# Variants of an antibody Fv against a bacterial DUF4019 domain-containing protein

The Fv covered a face of β-strands and an adjoining helix on its target, a bacterial DUF4019 domain-containing protein. The light chain lay mainly over the strands, while the heavy chain reached both the helix and the C-terminal strand. All structures were computer-generated, and effects on binding were predicted from them rather than measured.

Target sequence: MKPKSIRWRAAPIIVFAALATVTATACPAPNSPRGVVDRFIAAHYMAIDLKAAEPLCTGLALDKLHEEMRLTEGQHIDETTRKPIVHYKLTAKRESPDHIEYLFRATIDVPDGGSFEKNWMITARKQADTWKISNFSEYD

Starting Fv: VH: QVQLVQSGAEVKKPGASVKVSCKAFGYTFTDDAIHWVRQAPGQGLEWVGWIGLNGPGTNYAQKFQGRVTMTRDTSISTAYMELSRLRSDDTAVYYCARHDVRRVDSIIWGQGTMVTVSS VL: DIQMTQSPSSVSASVGDRVTIACRASESIGLFLNWYQQRPGKAPQLLIYAAILLKSGVPSRFSGSGSGTDFTLTINSLQPEDFATYYCQQNDYSPWTFGGGTKLEIK

This is the structural model for those sequences.
């Protein structure tokens, strides 16, 4: 189902991000809130490696991940398993002192040439000086 | 399309137990989480807990710890909620709801089961 | 647990009116907020998810707004079928928690 929604931002980011400016691909620090989010996306959505995602999660995200593990018990995912090609961009962010709420638009290309888009809602929360994913969800 | 059908109304005495069932129908092969939510007459909605497939996904609201057990029989696509040591303030409609935990927009509710606890 | 405070608890309105219902979370829940409509004797039905998005089949006179802690459901040009009870619900934290409900009655 696709929601009848207005896109958060219509304009291509490039237009002004002129300031992005040759800083070329500086990756966020791995333990920063955005770094943890990117590592979660890589493990959960891209590699489909739920065990690798587990230490990144807390709270409801961890509960959801454990449910996903049970639902996929018995499936075999290895190096011969074809995985999606995923591109994603940040479309919205809300910062609070101890958590940050991210919204991404993702394009997911499956091995047989199909392509679809998702919105990912991901929350990073600071817990005892460590950032972890406290929740995630999606909609079309 | 998934549809949830719950067992019929129950009348119980204080101290008894009740077991409500929630059977899924449809073409989906996904075993999603099943939530239980209750509503006392004239009151709001109260979350009781949820169960995932086969085990450790079971989480109960604190006020129900020790009195509620949620189970699932995947061979007949049915979830159960059992509430013991019933009190008159457990009188409510009990709803089950299916939820794909990966999505915000996936919740589907059963029709509700009235449980009346009276002496 | 996250407390969801919903106001008003009831409102009387006429067909054609505009109604606004408020919901406040005790901590930020981002966009992890649902609105439900419940008609008498029926199960709740999902109306709005992700705070602002209409469930398929929901009329465009309904809208949601807000993020973080303060959220609003707006119904423009009320119709007879809109007289029901409305609940907000957060799904950012376990346990799920609901607002106390807003009963919308015909004036």
């Amino acid at each position: 189902m696709k929601p009848k929604s207005i896109r958060w931002r219509a304009a291509p980011i490039i237009v002004f991000a002129a300031l992005a400016t040759v800083t070329a691909t500086a990756c966020p620090a791995p333990n920063s809130p955005r770094g943890v989010v990117d590592r979660f996306i890589a493990a959960h959505y891209m590699a489909i490696d739920l065990k690798a995602a587990e230490p990144l999660c807390t709270g409801l995200a961890l509960d959801k991940l454990h449910e996903e593990m049970r639902l996929t018990e018995g499936q075999h995912i290895d190096e011969t398993t074809r995985k999606p090609i995923v591109h994603y961009k940040l479309t919205a962010k809300r910062e609070s002192p101890d958590h940050i709420e991210y919204l991404f638009r993702a394009t997911i290309d499956v091995p047989d040439g199909g392509s679809f888009e998702k919105n990912w809602m991901i929350t990073a929360r600071k817990q005892a000086d460590t950032w972890k994913i406290s929740n995630f969800s999606e909609y079309d | 399309q998934v549809q949830l059908v719950q067992s019929g109304a129950e009348v119980k005495k204080p101290g008894a137990s009740v077991k409500v069932s929630c059977k899924a129908f449809g073409y989906t092969f996904t075993d999603d989480a099943i939530h239980w939510v209750r509503q006392a007459p004239g009151q709001g909605l109260e979350w009781v807990g949820w169960i995932g497939l086969n085990g450790p996904g079971t989480n109960y609201a604190q006020k129900f710890q020790g009195r509620v057990t949620m189970t699932r029989d995947t061979s007949i696509s049915t979830a159960y909620m059992e509430l013991s040591r019933l009190r008159s303030d457990d009188t409510a409609v009990y709803y089950c709801a299916r939820h794909d935990v990966r999505r915000v927009d996936s919740i589907i509710w059963g029709q509700g089961t009235m449980v009346t606890v009276s002496s | 647990d996250i407390q969801m405070t919903q106001s008003p608890s009831s409102v009387s309105a006429s067909v054609g009116d505009r109604v606004t219902i408020a919901c406040r979370a005790s901590e930020s829940i981002g966009l992890f907020l649902n609105w439900y409509q419940q008609r008498p004797g029926k199960a709740p039905q999902l109306l709005i998810y992700a705070a602002i998005l209409l469930k398929s089949g929901v009329p465009s006179r309904f809208s949601g707004s807000g993020s973080g802690t303060d959220f609003t459901l707006t119904i423009n040009s009320l119709q007879p079928e809109d007289f029901a009870t409305y609940y907000c619900q957060q799904n950012d934290y376990s346990p799920w928690t609901f607002g106390g409900g807003t009963k919308l009655e015909i004036k």

Numbering is sequential along each chain. Binder residues are marked heavy or light, and all others belong to the target. Each round was built on and compared with the reference, the best design up to that point, and only improvements were carried forward.

## Round 1. Heavy R103K

Under heavy R103K, predicted affinity moved downward. In CDR-H3, the arginine had formed a salt bridge with target Asp140 while lying near the like-charged Lys118. Lysine preserved the charge, yet the variant could not be placed reliably.

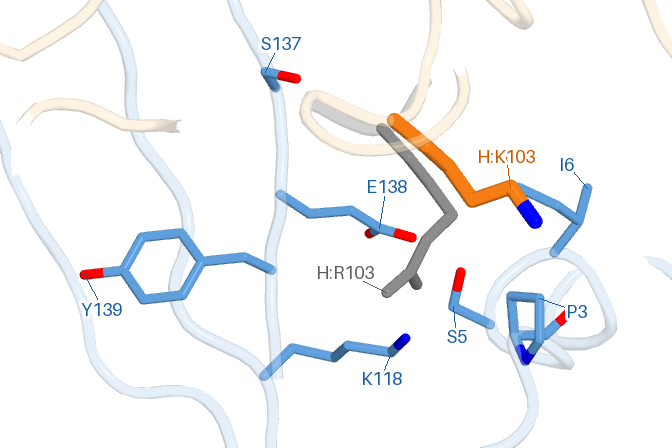
Heavy R103K near target Lys118 and Glu138, with the old side chain gray, the new one orange and target residues blue. Each close-up shows one of several predicted models, with close polar atoms joined by dashes; the text follows the consensus of the predictions, so the two can differ.

## Round 2. Heavy L53P/light F32Y

Given heavy L53P/light F32Y, binding was expected to be greatly diminished. Heavy Leu53 in CDR-H2 had touched target Leu71 and made a backbone hydrogen bond to Glu67, while light Phe32 in CDR-L1 had rested on Met121, Asn135 and Ser137. No convincing pose emerged, and either proline's backbone constraint or the added hydroxyl could have been responsible.

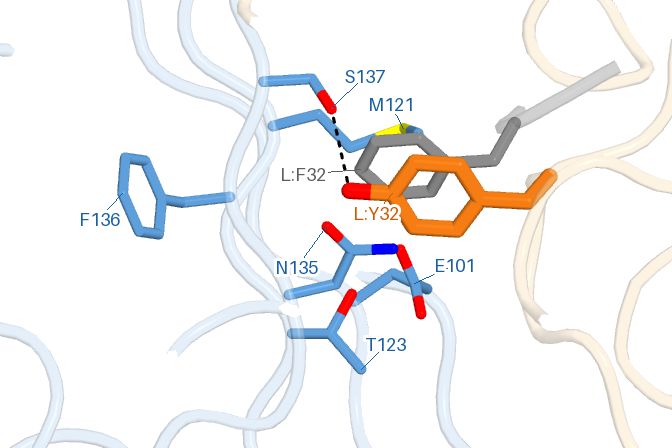
Light F32Y beside target Met121, Asn135 and Ser137.

## Round 3. Heavy R103E

Heavy R103E left the predicted hold on the target about as it was. The Asp140 salt bridge disappeared, as did neighboring backbone bonds to Glu138, but light Glu27 gained a salt bridge with target Arg125, possibly in compensation. The contacts did not explain why charge reversal fared better than lysine.

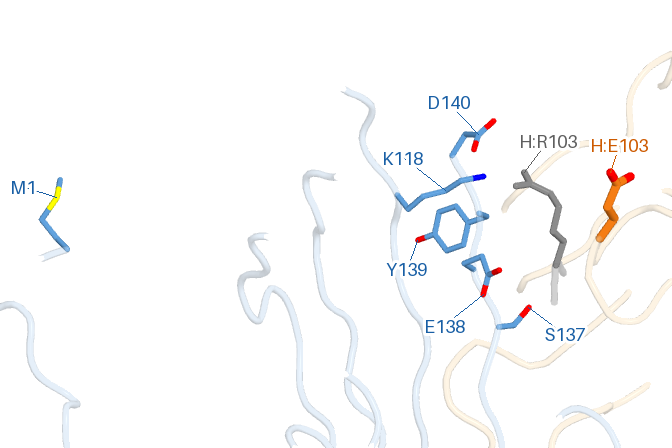
Heavy R103E near target Lys118, Glu138 and Asp140.

## Round 4. Heavy D31Y/light F32Y

Following heavy D31Y/light F32Y, the modelled complex showed impaired binding. Both tyrosines retained their predecessors' packing, and light Tyr32 added a hydrogen bond to target Ser137. The pose shifted, however, and the heavy chain lost contacts with Glu67 and Glu68 on the helix. This round alone could not separate the two mutations.

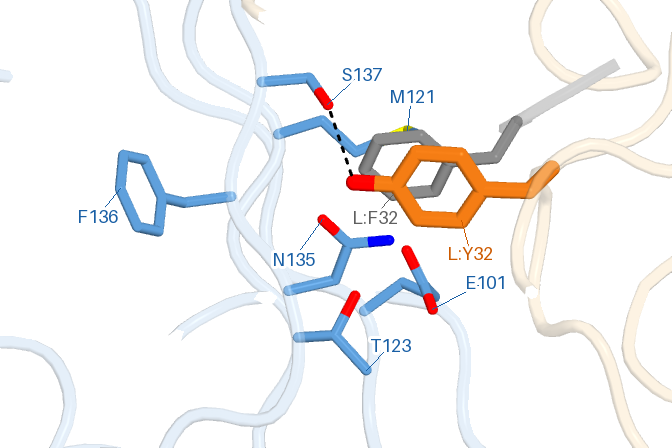
Light F32Y with target Met121, Asn135 and Ser137.

## Round 5. Light A50M

Under light A50M, computed affinity fell sharply. The CDR-L2 alanine had sat against target Met121, and the variant found no dependable pose, suggesting too little room for a long side chain.

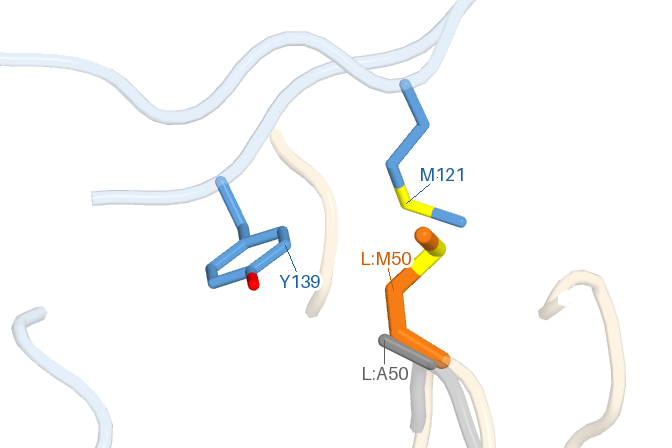
Light A50M laid onto the earlier pose, beside target Met121 and Tyr139.

## Round 6. Heavy D31Y

Given heavy D31Y alone, improved binding was expected, and the variant became the reference. This CDR-H1 position still contacted target Leu71, although heavy Val101 lost its packing against Glu67. An aromatic ring probably suited the nonpolar leucine better than a short carboxylate did. The result also implicated light F32Y in the decline of round 4.

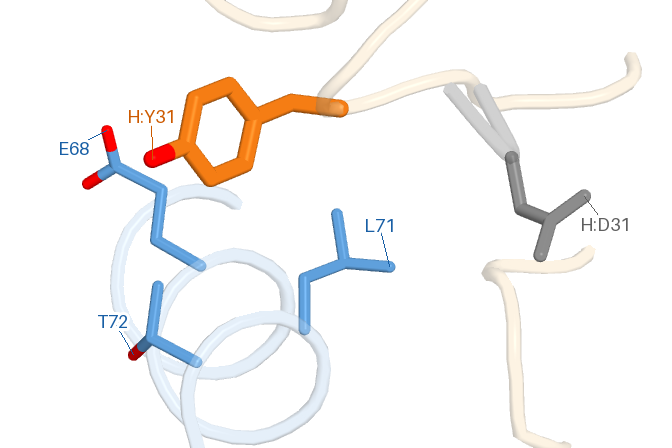
Heavy D31Y near target Glu68 and Leu71, with the old binder laid onto the new pose.

## Round 7. Heavy Y31E/light L31I

Heavy Y31E/light L31I left the predicted hold far looser. Heavy Tyr31 had covered target Leu71, whereas light Leu31 in CDR-L1 had only grazed Met121. The variant's placement was uncertain. Glutamate may have been repelled by the acidic helix, but an effect of the β-branched isoleucine could not be excluded.

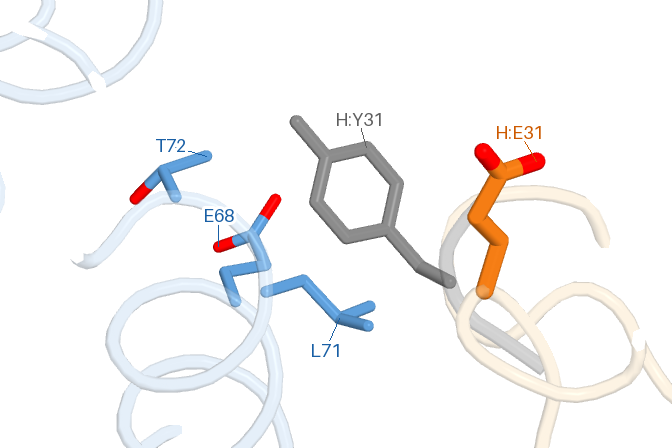
Heavy Y31E laid onto the earlier pose, near target Glu68 and Leu71.

## Round 8. Heavy Y31R

Following heavy Y31R, modelled binding was essentially unchanged, and tyrosine was retained. Arginine lay against target Glu68 as well as Leu71. Its long aliphatic stem plausibly stood in for the ring, with a charge compatible with the acidic surroundings.

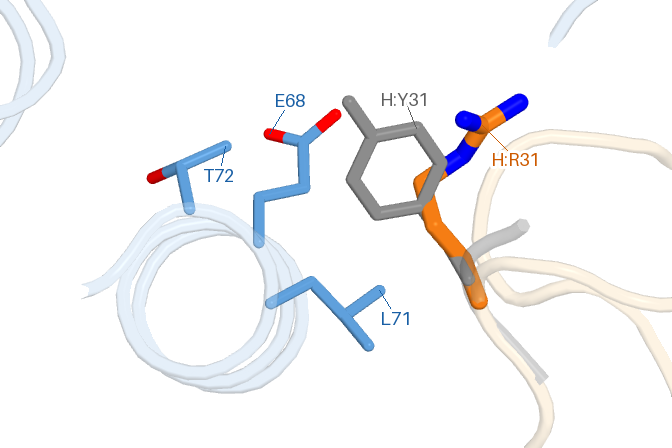
Heavy Y31R beside target Glu68, Leu71 and Thr72.

## Round 9. Light D92F

Under light D92F, predicted affinity dropped steeply. The CDR-L3 aspartate had formed a salt bridge with target Arg125 and hydrogen bonds to Asn135. Phenylalanine offered bulk without a polar group, which may explain why no reliable pose was found.

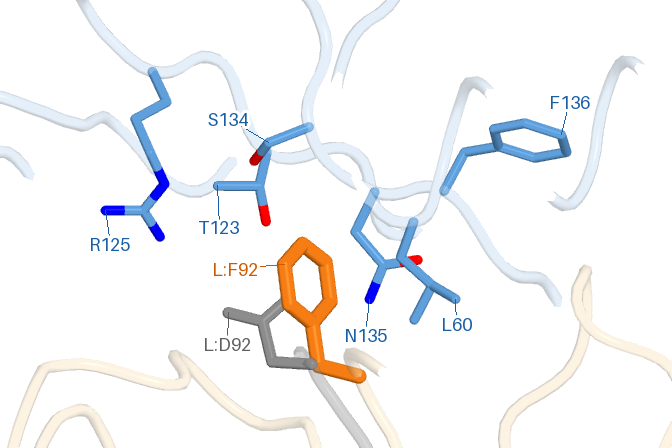
Light D92F laid onto the earlier pose, near target Thr123, Arg125 and Asn135.

## Round 10. Heavy D105N

Given heavy D105N, much weaker binding was expected. The aspartate had only brushed target Tyr139, so direct contacts did not account for the loss of a credible pose. Its charge may have helped to shape CDR-H3.

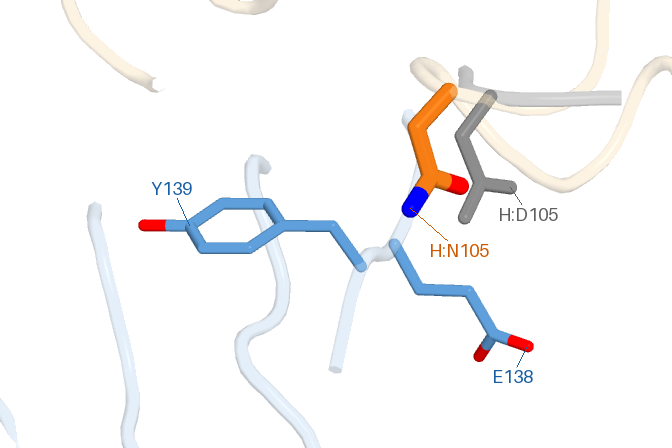
Heavy D105N near target Glu138 and Tyr139.

## Round 11. Heavy V101L

Heavy V101L left the predicted hold tighter and was carried forward. The CDR-H3 valine had met target Lys64 through packing and a backbone hydrogen bond. Leucine instead lay against Glu67, while heavy Arg102 lost its packing on Glu68. The longer nonpolar side chain may have fitted the helix surface better.

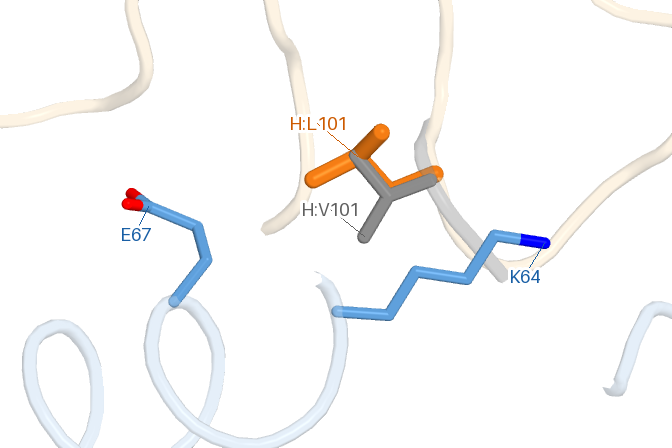
Heavy V101L beside target Lys64 and Glu67.

## Round 12. Light F32M

Following light F32M, the modelled complex showed severely impaired binding. Phenylalanine had spanned target Met121, Asn135 and Ser137, whereas methionine gave no trustworthy pose. A flexible chain was apparently a poor substitute for a flat ring on these strands.

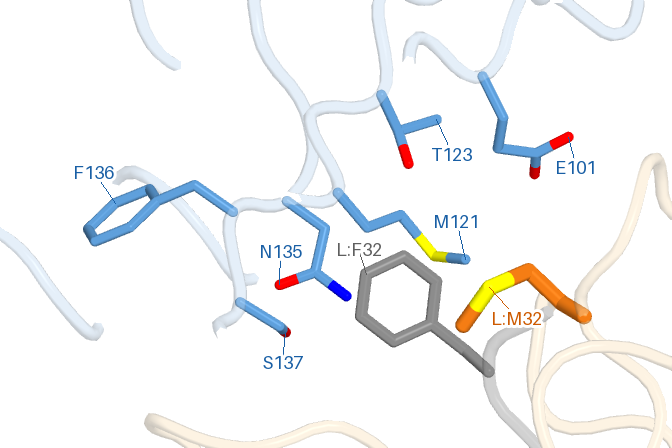
Light F32M beside target Met121, Asn135 and Ser137.

## Round 13. Heavy N54Y/light L53K

Under heavy N54Y/light L53K, computed affinity moved upward, and both mutations entered the reference. In CDR-H2, heavy Asn54 had scarcely reached target Glu67 and Arg70, whereas tyrosine settled against Leu71. In CDR-L2, light Lys53 kept the leucine's contact with Tyr139. Meanwhile, CDR-H3 regained its backbone bond to Lys64 but lost those to Ser137. Extra coverage of Leu71 was a plausible benefit, although neither mutation was tested alone.

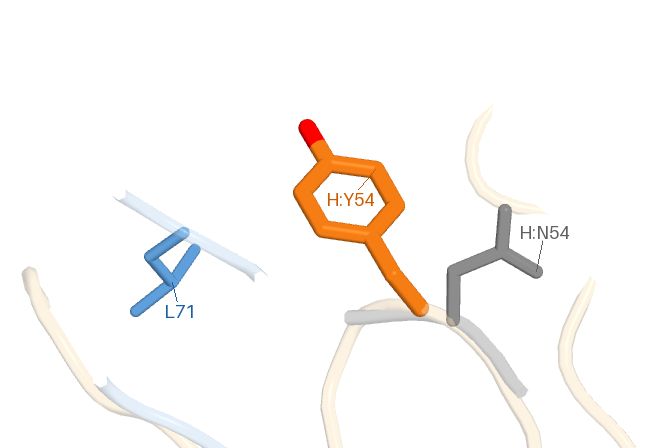
Heavy N54Y beside target Leu71.

## Round 14. Light D92P

Given light D92P, binding was expected to be greatly diminished. In this reference, the aspartate had hydrogen-bonded to target Thr123 and Asn135. With proline, the Fv adopted a different pose, in which this position merely skimmed Arg82 and Asp112. As in round 9, removing the polar side chain was a likely cause, perhaps compounded here by backbone strain.

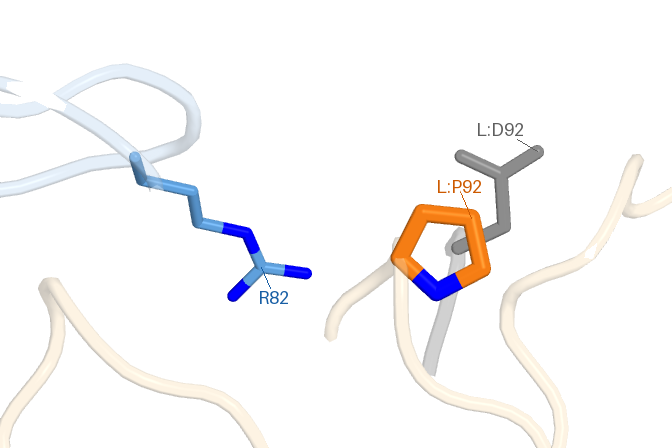
Light D92P near target Arg82, with the old binder laid onto the new pose.

## Round 15. Light S94P

Light S94P left the predicted hold much as it was and was not retained. The CDR-L3 serine had lacked a consistent partner, while proline reached target Leu60. Lost hydrogen bonds, from light Ser67 to Arg94 and from light Asp92 to Asn135, may have offset this nonpolar contact.

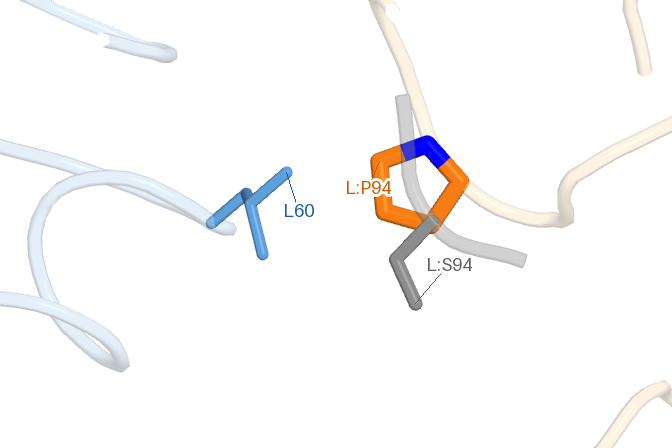
Light S94P beside target Leu60.

## Round 16. Heavy Y31D

Following the reversion heavy Y31D, modelled binding was impaired. Tyrosine had contacted both target Glu68 and Leu71, but aspartate kept only Leu71. Heavy Asn59 also lost a hydrogen bond to Asp63, although CDR-H3 recovered backbone bonds to Ser137. The result supported the inference from round 6 that a larger, non-acidic residue suited this site.

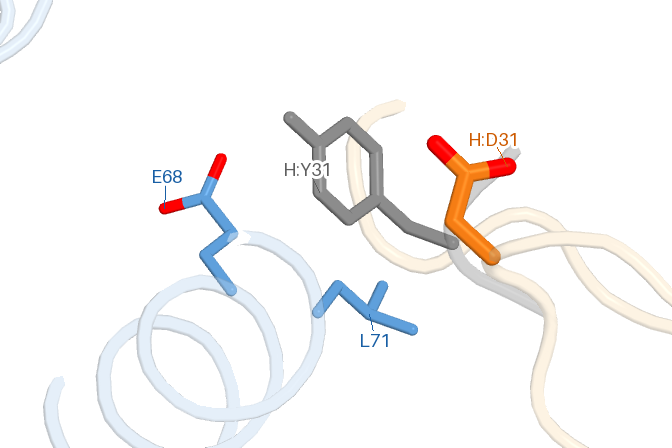
Heavy Y31D beside target Glu68 and Leu71.

## Round 17. Light N91R

Under light N91R, predicted affinity moved far downward. This CDR-L3 position kept its backbone hydrogen bond to target Asn135, so the contacts did not explain the loss. Arginine may have been hard to accommodate among the binder's own loops.

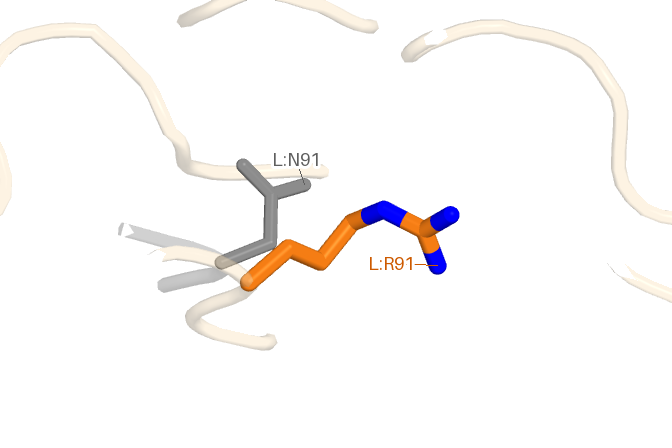
Light N91R, with no target residue close enough to be drawn.

## Final design and target preferences

The best design, from round 13, carried heavy D31Y/N54Y/V101L and light L53K. It was predicted to bind far better than the start, with a confidently modelled interface.

Final Fv: VH: QVQLVQSGAEVKKPGASVKVSCKAFGYTFTYDAIHWVRQAPGQGLEWVGWIGLYGPGTNYAQKFQGRVTMTRDTSISTAYMELSRLRSDDTAVYYCARHDLRRVDSIIWGQGTMVTVSS VL: DIQMTQSPSSVSASVGDRVTIACRASESIGLFLNWYQQRPGKAPQLLIYAAIKLKSGVPSRFSGSGSGTDFTLTINSLQPEDFATYYCQQNDYSPWTFGGGTKLEIK

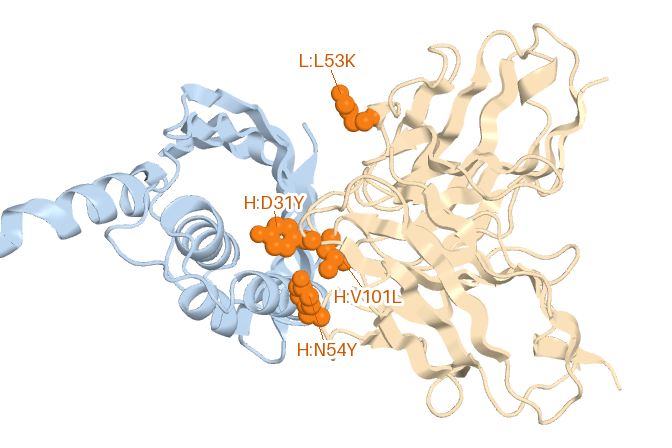
The final complex, with the target pale blue, the binder pale orange and side chains that differ from the start as orange spheres.

On the helix, the predictions favored substantial side chains against target Glu67, Glu68 and Leu71: tyrosine or arginine rather than aspartate at heavy 31, and leucine rather than valine at heavy 101. Tyrosine at heavy 54 was favored as a pair with lysine at light 53.

On the strands, the preferred design covered target Met121 and Tyr139 with heavy Val104, a small residue at light 50 and, on Met121, phenylalanine at light 32. Light Asn91 and Asp92 supplied hydrogen bonds to Asn135. The predictions disfavored tyrosine or methionine at light 32, long side chains at light 50 or 91, nonpolar residues at light 92, and asparagine in place of heavy Asp105. Heavy 103 tolerated glutamate but not lysine, so conserving charge there was no guarantee of preserving predicted binding.